Side-chain replacements in a minibinder against a SpoVG family protein

A protein surface that mixes aromatic rings, charged side chains and exposed loop backbone poses a chemical problem: a binder must cover the nonpolar parts while compensating the polar groups for the water they lose. Here that surface belongs to a SpoVG family protein from Eubacteriales, and the binder is a helical miniprotein of 75 residues. All structures and outcomes are computer predictions rather than measurements, with binding judged by a model's score for the interface.

Target sequence: MKENNALHYDVKIGSIKPEGALKAIASVNINGAFAVRGIRLIEGSKGLFVAMPSQKNQKGEYQDICFPITADARKALQNAVIEEYNQFLTQGQKQKEEQSVDQEQNSAPTMTM

Starting binder: SQFRDVAAAEYEYYLYGARAWFREAIAAGGEPRLMRRFARLFALLRRLERMVKAGRSKRAIDRQIDRIMTLSDQV

The two are predicted to dock like this:
């Protein structure tokens, strides 16, 4: 019997891709102790799914290098990423609608690099 | 093209999902009827892999994914 030590996922959306099947790139912190980057949120034939980080092997085939190995962990991770993505989009729309001046604010005057 | 990249990612997603469920089924005792359903599921996934490599149409790949999803609900 598995101990009650379910994984806690803190997801951060690193970038949003407005066009194409790749919708976002995200990272997750697991239990405040372990970070996974390069998680891709993809619009597949049956809706959004999460692709884990992968690497080419010697045969040129991509293989996931970090991934959940139980169905429960997999489902929870995917749900966490999708939920954060949807919230990120909603917050971005609200901020865009509330900040009528953000285009005139363009950061060039304050941060020239 | 972009749809082939998505199809490859979908294949890996369903493959790794099926492996996770299979591992749990083995740990739970490997009930024979369930094991036969997993064997069928992995056969469908191998076919999907071949279809993706062959560059089959999006419609054909989507239909194979539908078959995979339907069987996955039974395991």
């Amino acid at each position: 019997m598995k101990e009650n030590n379910a994984l806690h996922y803190d997801v951060k959306i690193g970038s949003i891709k407005p066009e194409g099947a790749l919708k976002a790139i995200a990272s997750v912190n697991i239990n405040g102790a372990f970070a996974v980057r390069g998680i891709r949120l993809i619009e597949g034939s049956k809706g959004l799914f999460v692709a884990m980080p992968s690497q080419k092997n010697q045969k040129g085939e991509y293989q996931d290098i970090c991934f959940p190995i139980t169905a429960d962990a997999r489902k929870a991770l995917q749900n966490a990423v999708i939920e954060e993505y949807n919230q990120f989009l909603t917050q971005g729309q609200k901020q865009k609608e509330e900040q009528s001046v953000d285009q005139e604010q363009n950061s060039a005057p304050t941060m020239t690099m | 093209s972009q749809f082939r990249d998505v199809a490859a990612a979908e294949y890996e997603y369903y493959l790794y999902g099926a492996r996770a469920w299979f591992r749990e089924a083995i740990a739970a005792g490997g009930e024979p009827r369930l094991m036969r359903r997993f064997a069928r599921l992995f056969a469908l996934l191998r076919r999907l892999e071949r279809m993706v490599k062959a560059g089959r149409s999006k419609r054909a790949i989507d239909r194979q994914i539908d078959r995979i999803m339907t069987l996955s609900d039974q395991v």

Each design makes one or more replacements in the parent, the best binder so far, and is compared with it.

Design 1. Binder D62, in helix 3, rests against target loop residue S45. What does D62→F do? Prediction: Binding is reduced, and the parent stays. The model cannot place this binder reliably, but a bulky aromatic ring plausibly suits the small polar serine less well than aspartate does.

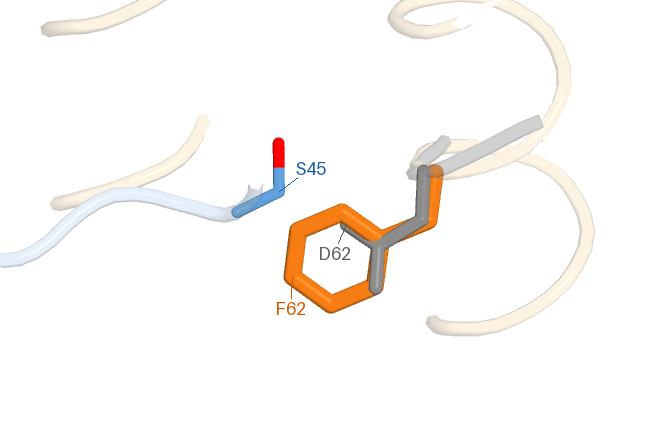
D62→F beside target S45, with the old side chain gray, the new one orange and the target's residues blue. These views use one predicted model apiece and draw its polar contacts as dashes; the text counts only contacts that most of the models share.

Design 2. Binder D66, also in helix 3, forms a salt bridge with target K46. How does D66→E fare? Prediction: It is inferior by the score and is dropped. No dependable binding geometry emerges. Since the charge is the same, the extra methylene may put the carboxylate out of position.

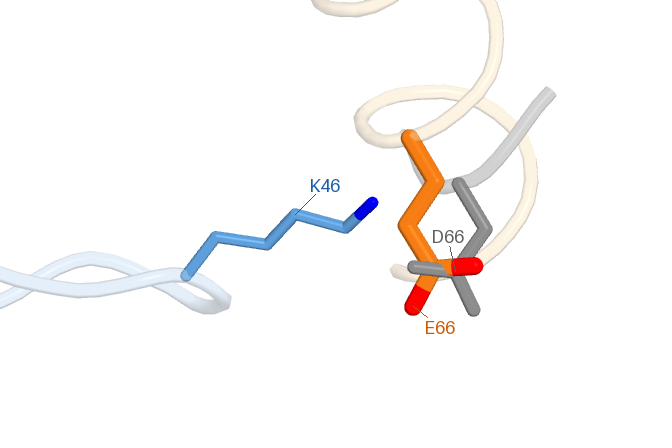
D66→E shown with target K46.

Design 3. In helix 1, binder V6 lies against target A21 and I42. What follows from V6→M? Prediction: Binding is essentially unchanged, and valine stays. The binder shifts, bringing methionine against target E43 and G44. Binder Y13 picks up target I42 and A51, while binder A9 leaves target F49, so the contacts gained and lost may cancel.

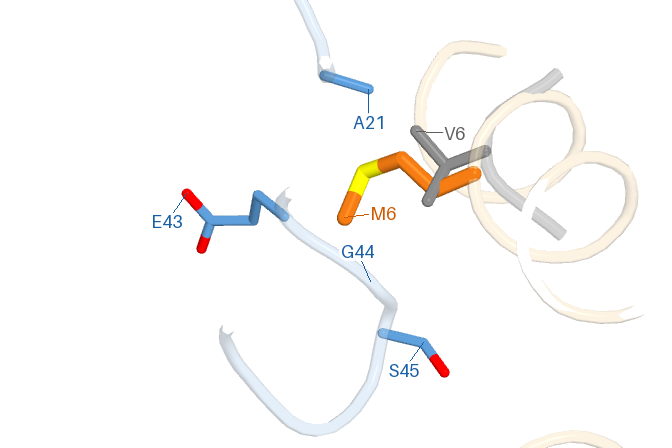
V6→M with target A21, E43, G44 and S45.

Design 4. What happens when D62→V puts a small branched side chain where the binder's aspartate meets target S45? Prediction: A loss, so aspartate stays. The modelled arrangement is uncertain. With valine and phenylalanine both disfavored, lost polarity or charge is a likelier cause than bulk alone.

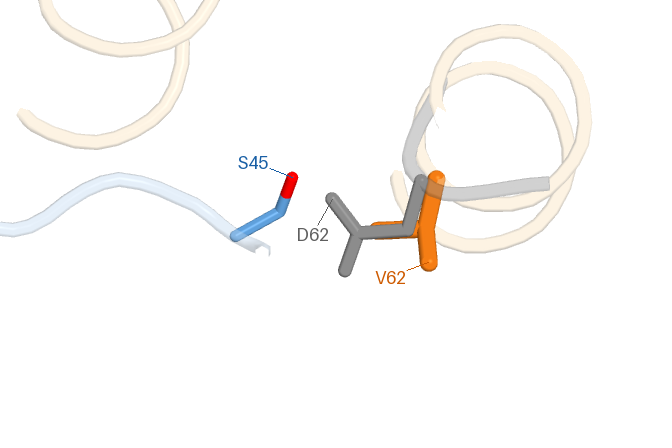
D62→V next to target S45.

Design 5. Binder E10, in helix 1, contacts target G44 and F49 and hydrogen-bonds to the backbone and side chain of target S45. How does E10→T compare? Prediction: Affinity decreases, and the parent stands. There is no trustworthy structure to inspect, but threonine is probably too short to reach the same loop partners.

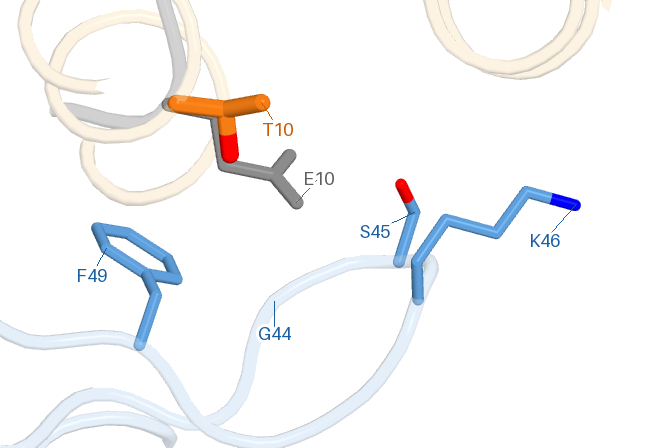
E10→T with target G44, S45, K46 and F49.

Design 6. Binder E10 hydrogen-bonds to target S45, binder E24 in helix 1 to the backbone of target A71, and binder D66 pairs with target K46. What do E10→D, E24→D and D66→N do together? Prediction: The set destabilizes the modelled complex and is discarded. The new contacts are unresolved. Shortening two acids and neutralizing a third could disturb all three polar links, though no single replacement can be blamed.

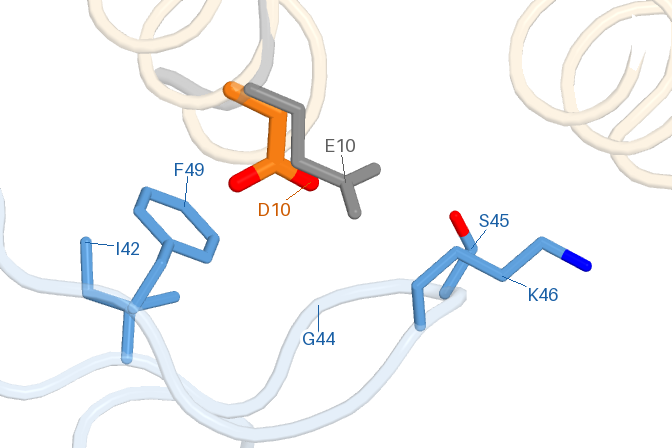
E10→D with target I42, G44, S45, K46 and F49.

Design 7. In helix 1, binder Y13 sits against target F49, R74 and Q78, and binder W21 against target A71; in helix 3, binder D62 meets target S45. What comes of Y13→D, W21→Y and D62→H? Prediction: Binding is reduced, and none is kept. The binder's placement is unreliable. Losing the well-connected tyrosine ring is a reasonable suspect, but the three effects cannot be separated.

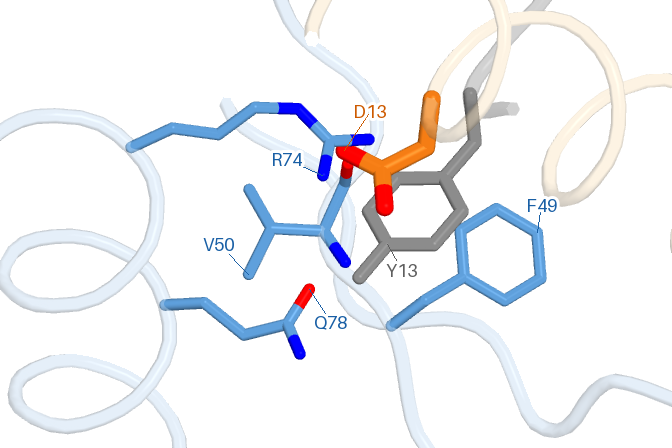
Y13→D with target F49, V50, R74 and Q78.

Design 8. How does E10→K fare, reversing the charge of the binder residue that hydrogen-bonds to target S45? Prediction: The design is inferior by the score, so glutamate remains. No clear bound arrangement is found. Lysine's ammonium group cannot accept hydrogen bonds; taken with the threonine and aspartate designs, this suggests the loop needs an acceptor with glutamate's reach.

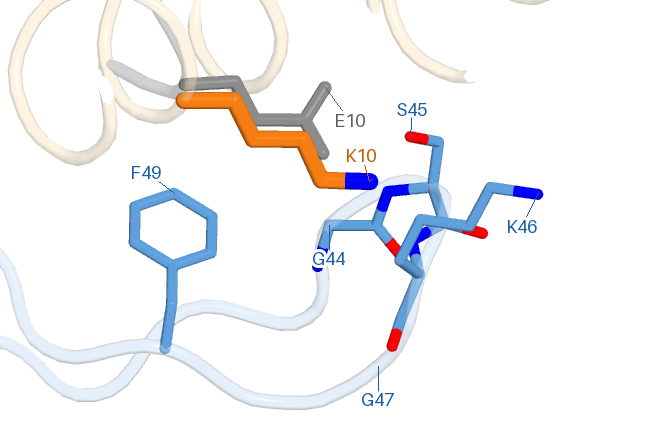
E10→K with target residues G44 to G47 and F49.

Design 9. Binder E49, in helix 2, has no consistent partner on the target. What does E49→K do? Prediction: A gain, and this design becomes the parent. Lysine forms a salt bridge with target E61, probably supplying attraction where the old acid offered none. Elsewhere, binder R23 settles against target I69, and binder I65 against target K46.

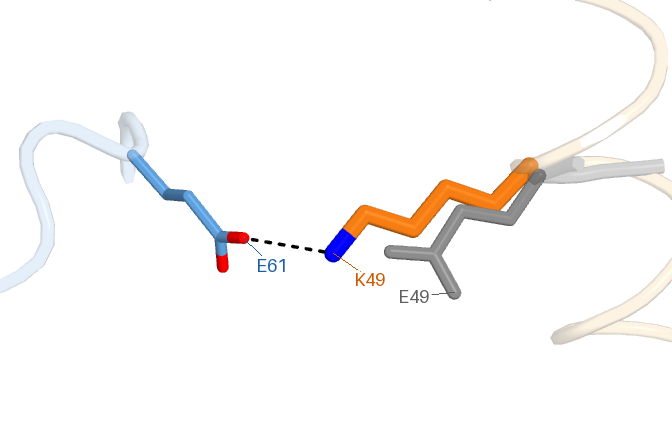
E49→K shown with target E61.

Design 10. Binder G17, in helix 1, only grazes target R74. What is the effect of G17→I? Prediction: Affinity decreases sharply, and glycine stays. The model offers no reliable complex. A branched side chain may leave too little room for this stretch of helix to lie close to the target.

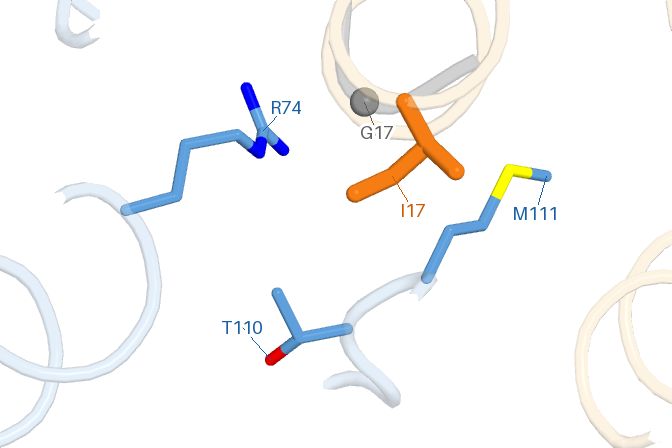
G17→I with target R74, T110 and M111.

Design 11. At the start of helix 1, binder Q2 makes no lasting contact with the target. How does Q2→E compare? Prediction: It is superior by the score and is carried forward. Glutamate lies against target G20 and A21 and hydrogen-bonds to the latter's backbone, while binder D62 loses a hydrogen bond to target S45. The new loop contact may help, though it need not be the cause of the gain.

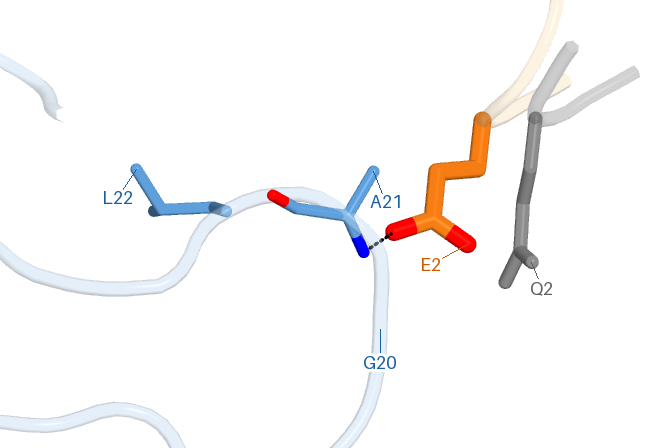
Q2→E with target G20, A21 and L22.

Design 12. In this parent, binder Y13 touches target F49, R74, Q78 and A108. Its backbone hydrogen-bonds to target R74, and its side chain to target Q78 and the backbone of target A108 and P109. What does Y13→N do? Prediction: A large loss, so tyrosine is retained. The new contacts cannot be assigned with confidence. Asparagine, like aspartate earlier, presumably lacks both the ring's surface and the reach to those polar partners.

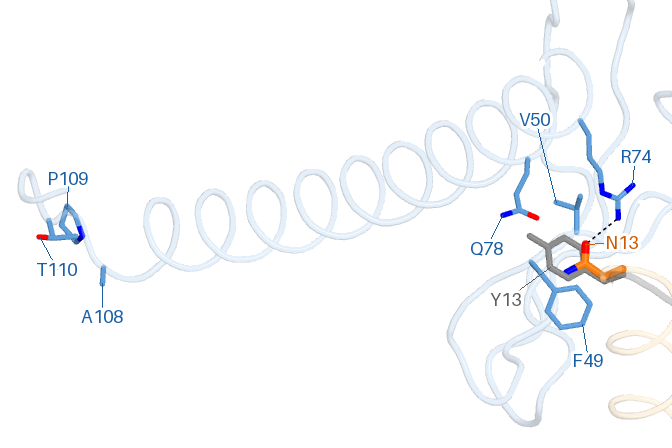
Y13→N with target F49, R74, Q78, A108 and P109.

Design 13. Binder E12, in helix 1, sits near another acid, target D64. What follows from E12→R? Prediction: Binding is greatly improved, giving a new parent. Arginine forms a salt bridge with target D64 and leans on target Y62. Turning repulsion into attraction probably outweighs the nearby positive charge of target R40. Meanwhile, the side chain of target S45 trades a hydrogen bond with binder E10 for one with binder D62.

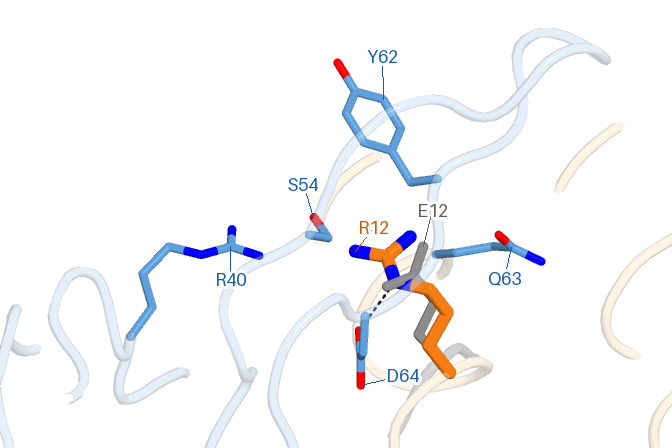
E12→R with target R40, Y62 and D64.

Design 14. Binder Y16, in helix 1, contacts target D64 and F67 and hydrogen-bonds to that aspartate's backbone. How does Y16→W fare? Prediction: It strongly destabilizes the modelled complex and is not kept. Tryptophan still meets target F67, but bonds to the side chain of target D64 and no longer rests against that residue. Tyrosine's shape and its link to the backbone seem to matter beyond aromatic character alone.

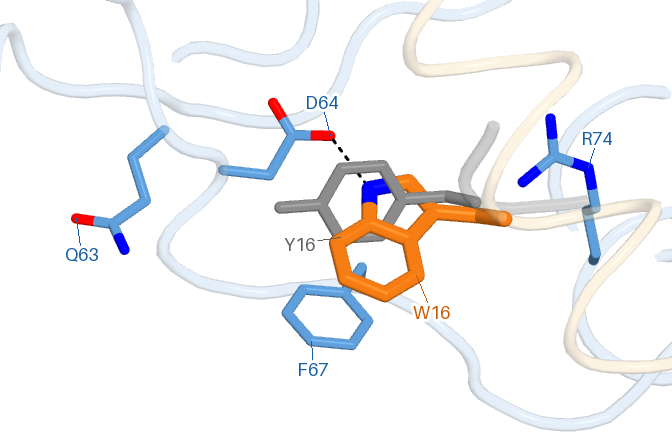
Y16→W with target Q63, D64, F67 and R74.

Design 15. Binder E2 hydrogen-bonds to the backbone of target A21. What happens with E2→L? Prediction: Binding is about the same, and glutamate stays. Leucine finds no regular partner, but binder V6, I65 and M69 gain contacts with target A21, S45 and K46, respectively. The hydrogen bond thus appears dispensable, and the contacts do not fully explain the earlier advantage over glutamine.

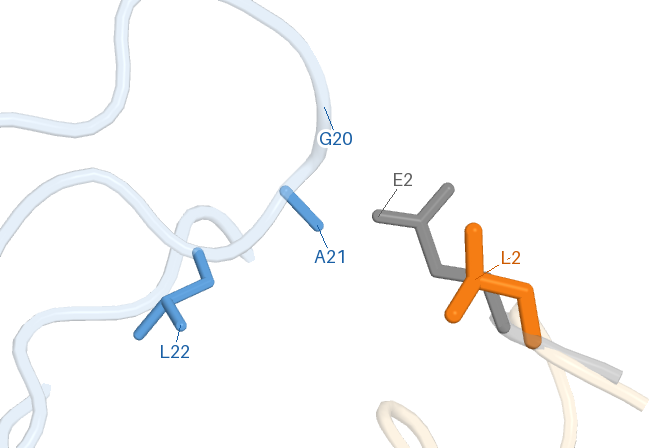
E2→L with target G20, A21 and L22.

Design 16. The methyl group of binder A9, in helix 1, meets target F49. What does A9→G do? Prediction: Affinity decreases, so alanine remains. Glycine only brushes the ring, although binder E10 regains its hydrogen bond to target S45. The lost nonpolar contact and glycine's weaker tendency to form helices could both contribute.

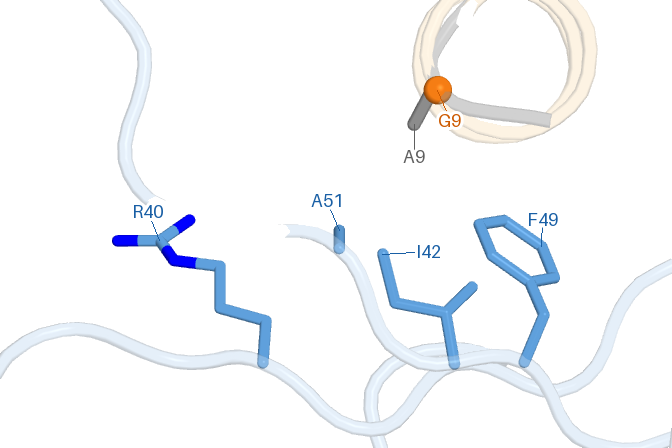
A9→G with target R40, I42, F49 and A51.

Design 17. Binder W21 now lies against target M111 and M113, binder K53 in helix 2 skims target E61, and binder M69 in helix 3 touches target P109 and M111. What do W21→K, K53→E and M69→S do together? Prediction: The set stabilizes the modelled complex, and all three are kept. Binder K21 just reaches target A71, binder S69 meets target K46, and binder E53 sits near the like-charged target E61. A few contacts with target S45 and R74 are lost. These changes do not explain the gain, and no one replacement can be credited.

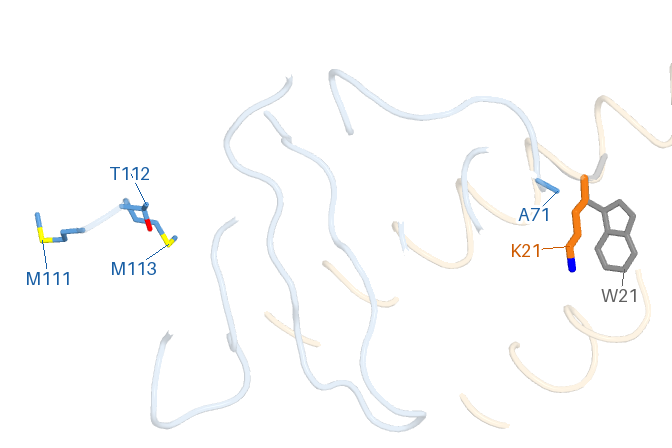
W21→K with target A71, M111, T112 and M113.

Design 17 is the best overall and is far superior to the start by the score, with a confidently modelled interface. It carries Q2→E, E12→R, W21→K, E49→K, K53→E and M69→S.

Final binder: SEFRDVAAAEYRYYLYGARAKFREAIAAGGEPRLMRRFARLFALLRRLKRMVEAGRSKRAIDRQIDRISTLSDQV

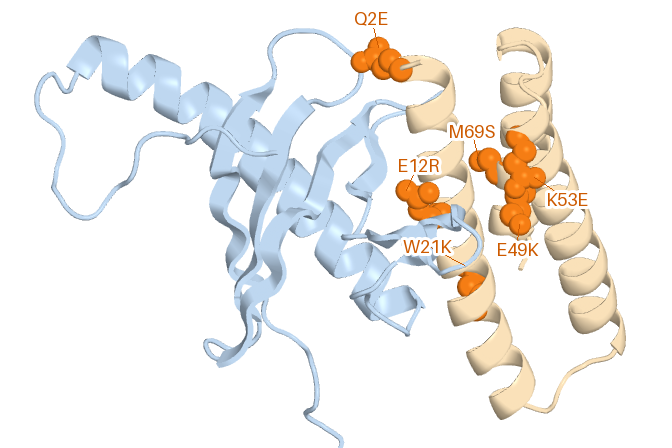
The final complex, with the target pale blue, the binder pale orange and side chains that differ from the start as orange spheres.

The predictions favor a binder whose helix 1 carries most of the interface. They call for tyrosine at binder position 13, against target F49 and Q78, and at 16, against target D64 and F67. Nearby, they favor alanine at binder position 9, glycine at 17, and glutamate at 10 to reach the backbone of target S45. Binder positions 2 and 6 are more permissive, tolerating leucine and methionine, respectively.

Around this core, the predictions favor complementary charges: binder R12 for target D64, binder K49 for target E61, and binder D66 for target K46. Aspartate is also preferred at binder position 62. They disfavor an acid at binder position 12, a short or positive side chain at 10, small polar residues at 13, tryptophan at 16, bulk at 17, glycine at 9, nonpolar residues at 62 and a longer acid at 66.